Designing a minibinder against a tail assembly chaperone

The target is a tail assembly chaperone, or possibly one domain of it. Its site is mostly helical, with adjoining loops, and mixes aromatic and aliphatic side chains with charged ones.

Target sequence: MADIRFDTGVQSFQINGGVSVEFNPTDSEFAKKLFSLFEELESRQHEYAKRAENETDPKKILDLADQFDTEIREKIDGIFGKPICTEVFRTNVMALANGLPVWANLMLAVIDEMDAGFDLEKTRLSPRVKQYTDRWAKRKR

The starting binder has 67 residues and two helices, the first of which supplies most of the interface.

Starting sequence: MNAKAYLEIYFEVIDVFRELLKGFLKYLDGGDDDEEDAPRFFPKIRDALLDDLYEFVDEIFDDDDDD

In silico complex, binder last:
Amino acid sequence: MADIRFDTGVQSFQINGGVSVEFNPTDSEFAKKLFSLFEELESRQHEYAKRAENETDPKKILDLADQFDTEIREKIDGIFGKPICTEVFRTNVMALANGLPVWANLMLAVIDEMDAGFDLEKTRLSPRVKQYTDRWAKRKR
Amino acid sequence: MNAKAYLEIYFEVIDVFRELLKGFLKYLDGGDDDEEDAPRFFPKIRDALLDDLYEFVDEIFDDDDDD
Repeated sequence: MADIRFDTGVQSFQINGGVSVEFNPTDSEFAKKLFSLFEELESRQHEYAKRAENETDPKKILDLADQFDTEIREKIDGIFGKPICTEVFRTNVMALANGLPVWANLMLAVIDEMDAGFDLEKTRLSPRVKQYTDRWAKRKR
Repeated sequence: MNAKAYLEIYFEVIDVFRELLKGFLKYLDGGDDDEEDAPRFFPKIRDALLDDLYEFVDEIFDDDDDD
């Protein structure tokens, strides 16, 4: 059977030396999934805010935060198509690092990789596009 | 830090990420002013939004110091 080979641009990223995730950092569907994730979380946070509004028991409020954190981790795992958060965060529920939720530190790193990927492809595209436009200009002369 | 501060941090971080990703998607769609050497969008906006977020977190911790 013949084999057609090409570069999909999908890269494997190892997270803190542990579990790897695979995505093309310029994939528009991946970027839209991240935006949709935070749109969903904004909607969900309103429900958690309402449930916490009149709650005075600090243990129950922490249970709400833990529940929300679990929901966030599940959605992140869905973005990568496999369960990664418990392994890479090394905590099971709400935790902070460097003043941010642990999951937020991961999201910043992922968005940084996406931005870097788009920037790199822009530099590759510019010479190739010029090559095609030069060929087109020759045909019109 | 009180228990509600954890939720308030989460809510603010989510709002910051929504704004960040909205700006990122807009940059990808509309960054065609023919400014090919323009600085990368994300590091500059990220730093500004994180500064606002860290200031918010500091306010929450200052309220916890009222014990």

All structures are computed rather than measured, as is every verdict on whether an edit strengthens, weakens or maintains binding. Each step edits the reference, the best design so far, and its edits are carried forward only if the variant becomes the new reference.

Step 1. The binder edits are Y to L at position 6, in the first helix, and E to D at position 36, in the second. Y6 lies against target L62, M94 and L96, while E36 has no lasting contact. For this pair, the model expects binding to hold, so the reference stands. L6 keeps only M94, and binder R40 replaces R46 in a salt bridge with target D112. The tyrosine's wider reach seems dispensable here.

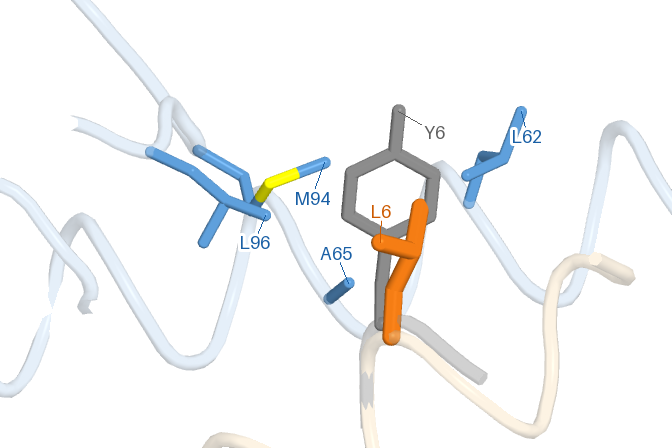
Y to L at position 6, with the old side chain gray, the new one orange and target L62, A65, M94 and L96 blue. In every panel, a dashed line is a polar contact in that particular model; a bond that most other predictions lack is treated as absent in the text.

Step 2. Two first-helix edits follow, A to M at position 3 and I to F at position 14. A3 touches target P58, I61 and L62, and I14 touches L41, E42, F68 and W103. The edits leave the predicted hold far looser than that of the reference. No reliable bound arrangement emerges. Both enlarge closely surrounded side chains, so crowding at either is plausible.

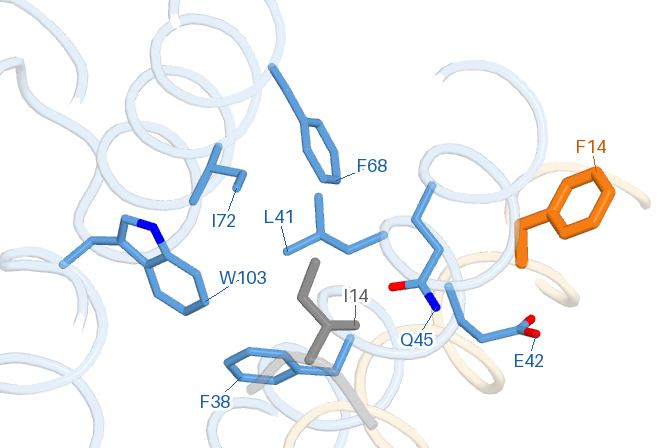
I to F at position 14, among target F38, L41, F68 and W103.

Step 3. The edits are F to R at position 11 and L to A at position 20. Binder F11 rests on target Q45, Y48, A49 and F68, and L20 on I111. With both, the modelled hold is essentially unchanged. R11 retains only Q45 and A20 loses contact, but binder L7 gains Q45 and Y48, and I14 gains F38, which may compensate.

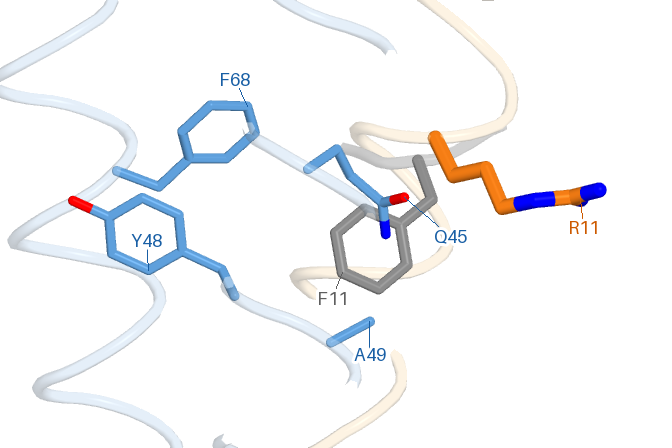
F to R at position 11, beside target Q45, Y48, A49 and F68.

Step 4. The binder is altered by L to V at position 7 and F to M at position 24, toward opposite ends of the first helix. L7 meets target L64 and A65, and F24 meets M114 and F118. The predicted grip is thereby greatly loosened, and the binder cannot be placed with confidence. Valine's shorter reach and lower helix propensity could be responsible, as could the loss of the aromatic ring.

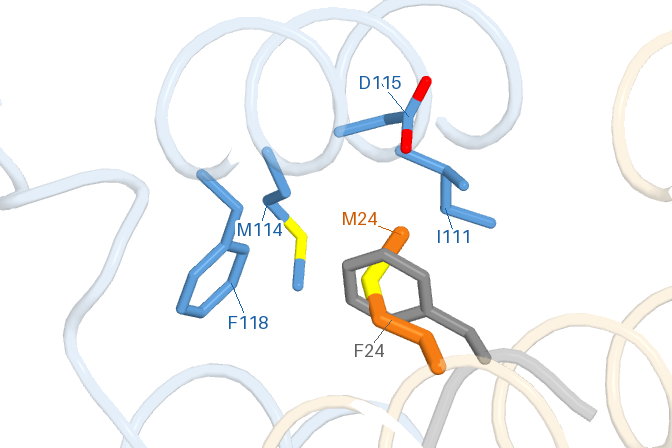
F to M at position 24, near target I111, M114, D115 and F118.

Step 5. The single edit is K to R at position 4, where the lysine touches target I61 and hydrogen-bonds to the backbone of E55. Once it is made, the binder is expected to grip about as tightly as the reference does. R4 bonds to the backbones of both A52 and E55 but leaves I61, apparently an even trade.

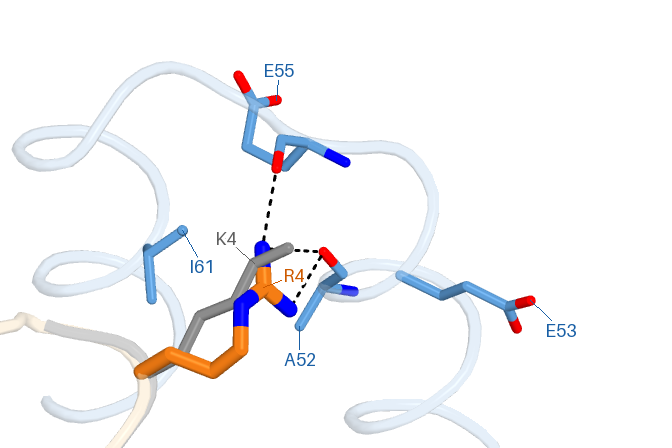
K to R at position 4, with target A52, E53, E55 and I61.

Step 6. Y to L at position 6 is now made alone, removing the ring that meets target L62, M94 and L96. With it in place, the binder appears to match the reference in predicted binding. Leucine again touches only M94, which supports the view that a smaller hydrophobic residue suffices in this design.

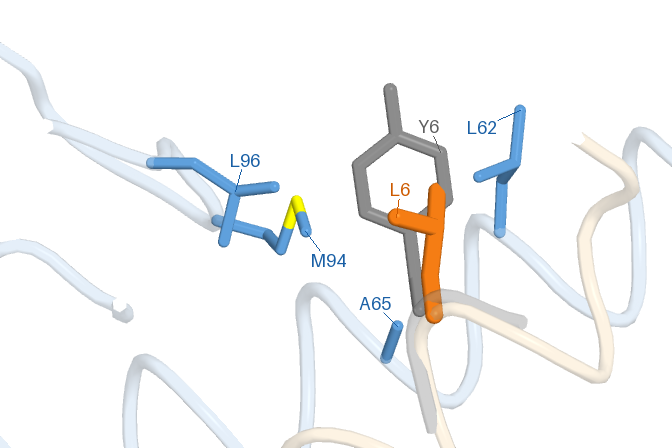
Y to L at position 6, beside target L62, A65, M94 and L96.

Step 7. The edit is E to F at position 35, a second-helix residue with no persistent target contact. The model expects binding to stay level. The phenylalanine finds no stable partner either, which probably explains why exchanging a charge for a ring matters so little.

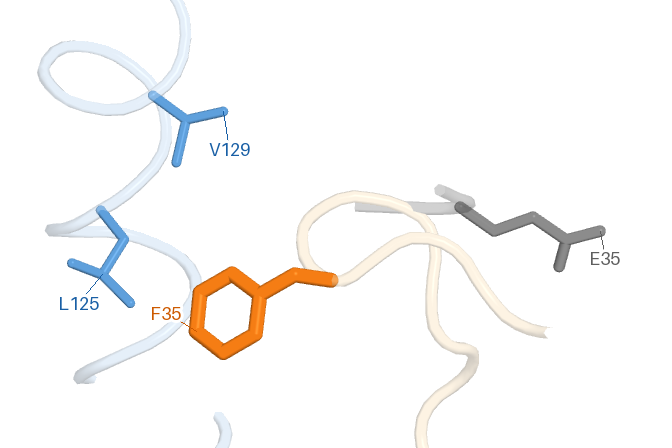
E to F at position 35, with target L125 and V129.

Step 8. The edits are V to G at position 13 and L to M at position 28. Binder V13 sits against target P101 and W103, and L28 against F118. Together they leave the computed hold much looser than that of the reference, with no dependable placement of the binder. Glycine removes a packing side chain and tends to destabilize helices, making it the likelier cause, although neither edit is tested alone.

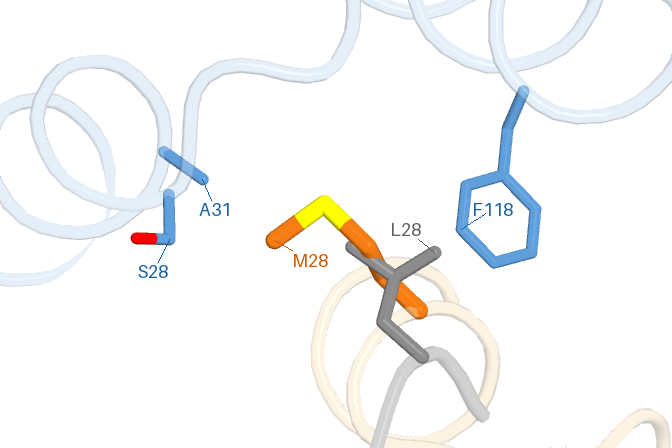
L to M at position 28, near target S28, A31 and F118.

Step 9. F to L at position 11 is paired with I to L at position 14, one helical turn away. F11 contacts target Q45, Y48, A49 and F68, and I14 contacts L41, E42, F68 and W103. With the two leucines, the predicted hold loosens. L11 gives up Y48 and F68, while L14 exchanges E42 for F38 and Q45. Binder I9 also loses target P101, and Y10 loses F68. New hydrogen bonds to Q45 seem not to repay the disturbed packing.

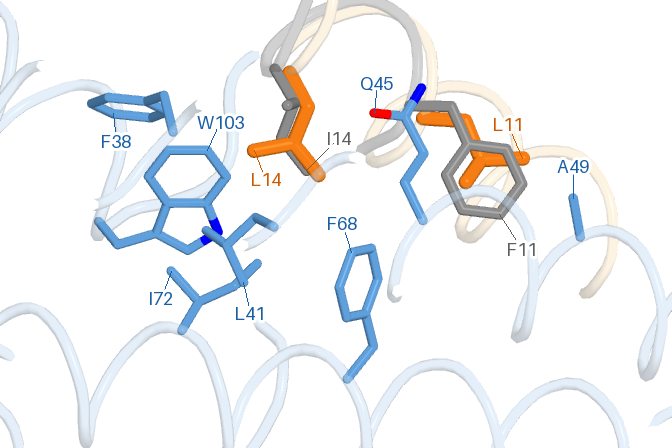
F to L at position 11 and I to L at position 14, among target F38, Q45, F68 and W103.

Step 10. The binder is altered by R to K at position 46, where the second-helix arginine leans on target L108 and forms a salt bridge with D112. Its modelled grip stays about as it was. Lysine preserves the bridge without touching L108, suggesting that positive charge is the useful feature.

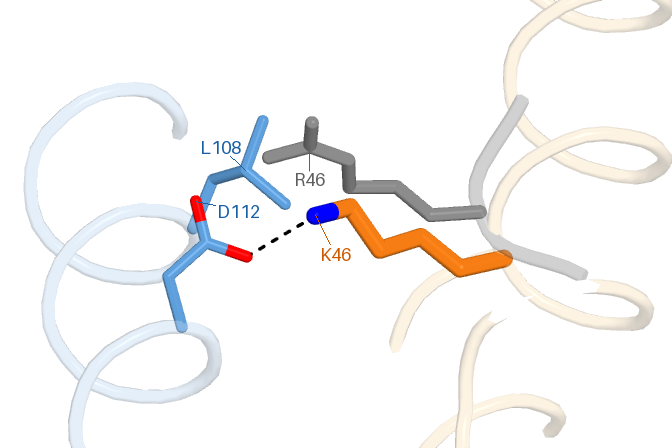
R to K at position 46, with target L108 and D112.

Step 11. The edits are F to Y at position 17 and L to F at position 28. Binder F17 lies among target F38, W103, A104, M107, L108 and I111, and L28 touches F118. Once they are made, the binder is predicted to grip more tightly, and this variant becomes the reference. Y17 loses W103 and I111 but hydrogen-bonds to the backbone of A104. F28 meets target T26, S28 and A31, while binder Y27 takes up F118. Either the new bond or the broader packing could supply the gain.

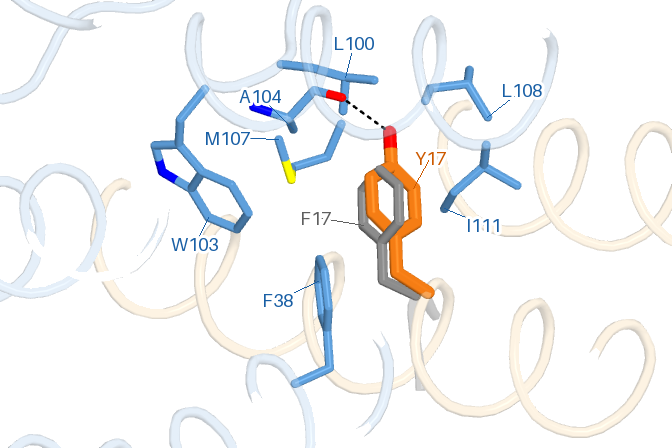
F to Y at position 17, among target F38, W103, A104, M107 and L108.

Step 12. Y to F at position 17 removes the hydroxyl from the residue bonded to the target's A104 backbone, leaving binder F28 in place. With this edit, the binder appears in the model to underperform the reference, so Y17 stays. The ring still touches target F38, A104, M107 and L108, but the hydrogen bond disappears, as does a contact between binder V57 and target G99. This isolates a benefit of the hydroxyl, which probably anchors the ring through that bond.

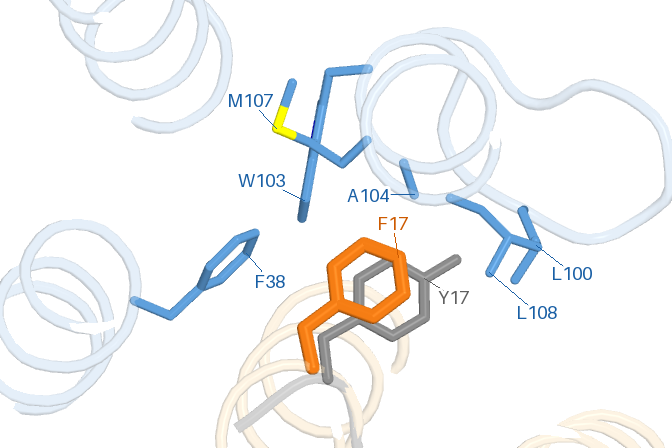
Y to F at position 17, with target F38, A104, M107 and L108.

Step 13. F to L at position 11 is combined with F to H at position 61. F11 covers the target patch around Y48 and F68, and F61, in the second helix, touches target L96. For these edits, the model expects binding to fall sharply. It yields no trustworthy complex. Shrinking one hydrophobic side chain while making another more polar may weaken the packing of both helices on the target.

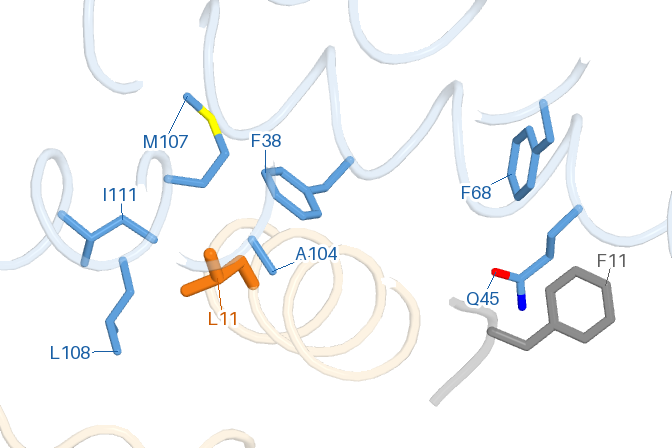
F to L at position 11, overlaid on the earlier pose, with target residues including F38, Q45 and F68.

Step 14. The edit is P to Q at position 39, where the proline touches target K122. It leaves the predicted hold tighter and enters the reference. Q39 still touches K122, while binder F24 gains target A31 and R46 loses L108. These small shifts do not explain the gain. Removing a proline, which lacks a backbone amide hydrogen, may steady the second helix.

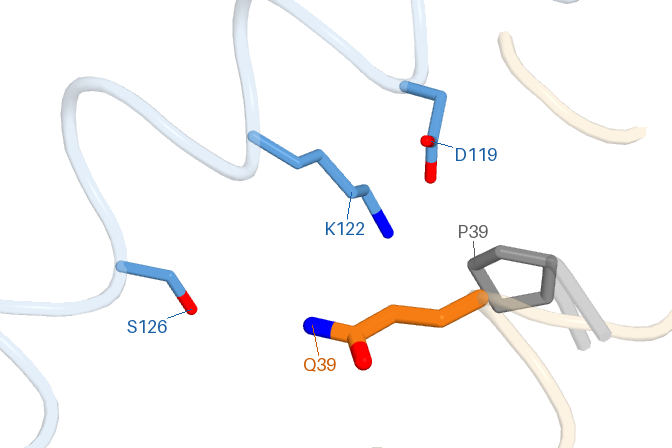
P to Q at position 39, near target D119, K122 and S126.

Step 15. The edits are Y to Q at position 10 and L to A at position 21. Y10 contacts target F68, I72, M94 and P101 and hydrogen-bonds to D69 and W103. L21 contacts target L34, F35, F38 and I111. With these smaller residues, the computed hold tightens, and both are carried forward. Q10 keeps M94, P101 and the W103 bond, and adds a bond to the M94 backbone. A21 retains target F35 and F38, and binder Y6 gains a bond to the backbone of target A95. Reduced bulk may let the helix settle against this loop, though the two contributions cannot be separated.

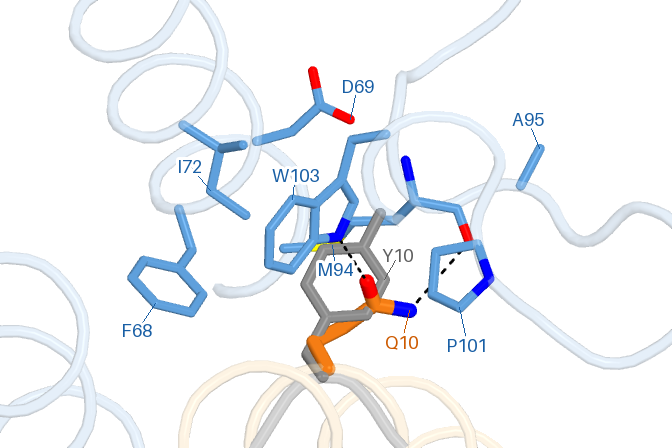
Y to Q at position 10, among target F68, D69, M94, P101 and W103.

Step 16. The binder is altered by F to L at position 11 and L to R at position 50. F11 lies on target Q45, Y48, A49 and F68, and L50, in the second helix, on L108. The predicted grip is thereby loosened severely, and the bound arrangement becomes uncertain. Lost aromatic packing, a charge placed against a leucine, or both may be responsible.

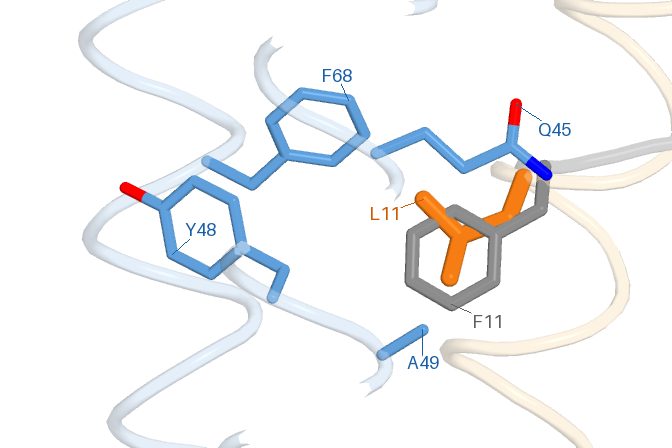
F to L at position 11, beside target Q45, Y48, A49 and F68.

Step 17. Two second-helix edits are made, E to F at position 35 and P to R at position 43. E35 has no regular partner, and P43 only grazes target D115. Once both are made, the binder is expected to grip more tightly than the reference does, and both are kept. Binder F35 now lies against target F118 and K122, R43 forms a salt bridge with D115, and Q39 hydrogen-bonds to D119. The same phenylalanine is neutral in step 7, so replacing the prolines may help bring it into contact, but neither edit is isolated in this background.

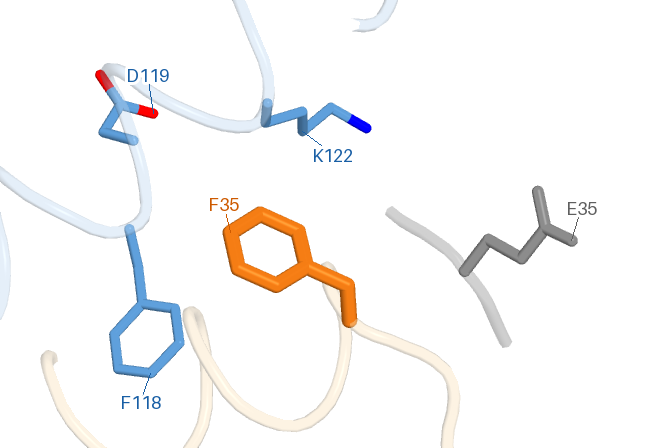
E to F at position 35, with target F118, D119 and K122.

The best design is that of step 17, whose predicted binding is far better than that of the start and whose interface is modelled with confidence. It differs from the start by Q10, Y17, A21, F28, F35, Q39 and R43.

Final sequence: MNAKAYLEIQFEVIDVYRELAKGFLKYFDGGDDDFEDAQRFFRKIRDALLDDLYEFVDEIFDDDDDD

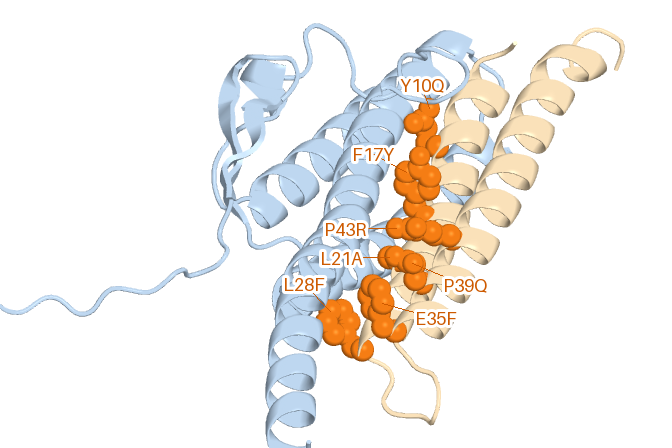
The final complex, with the target pale blue, the binder pale orange and side chains that differ from the start as orange spheres.

The predictions favor a largely hydrophobic first helix with polar groups placed to reach the target's backbone. The clearest case is tyrosine at binder position 17, which packs among target F38, M107 and L108 while bonding to A104. Glutamine at 10, bonding to target M94 and W103, is favored together with a small residue at 21. Binder A3, L7, F11, V13 and I14 supply much of the remaining packing, and aromatic residues at 24, 27, 28 and 35 gather around target F118.

On the second helix, the predictions favor polar partners for the target's acidic residues: arginine or lysine at 46 for D112, arginine at 43 for D115 and glutamine at 39 for D119, the last two in place of prolines. Hydrophobic residues at binder positions 50 and 61 cover target L108 and L96.

They disfavor leucine at 11, which accompanies weaker predicted binding in every combination tried, although a variant with arginine there holds level. Also best avoided are added bulk at 3 and 14, valine at 7 with methionine at 24, glycine at 13 with methionine at 28, and polar replacements at 50 or 61. Each of these cautions rests on paired edits, so it applies most firmly to the combination tested.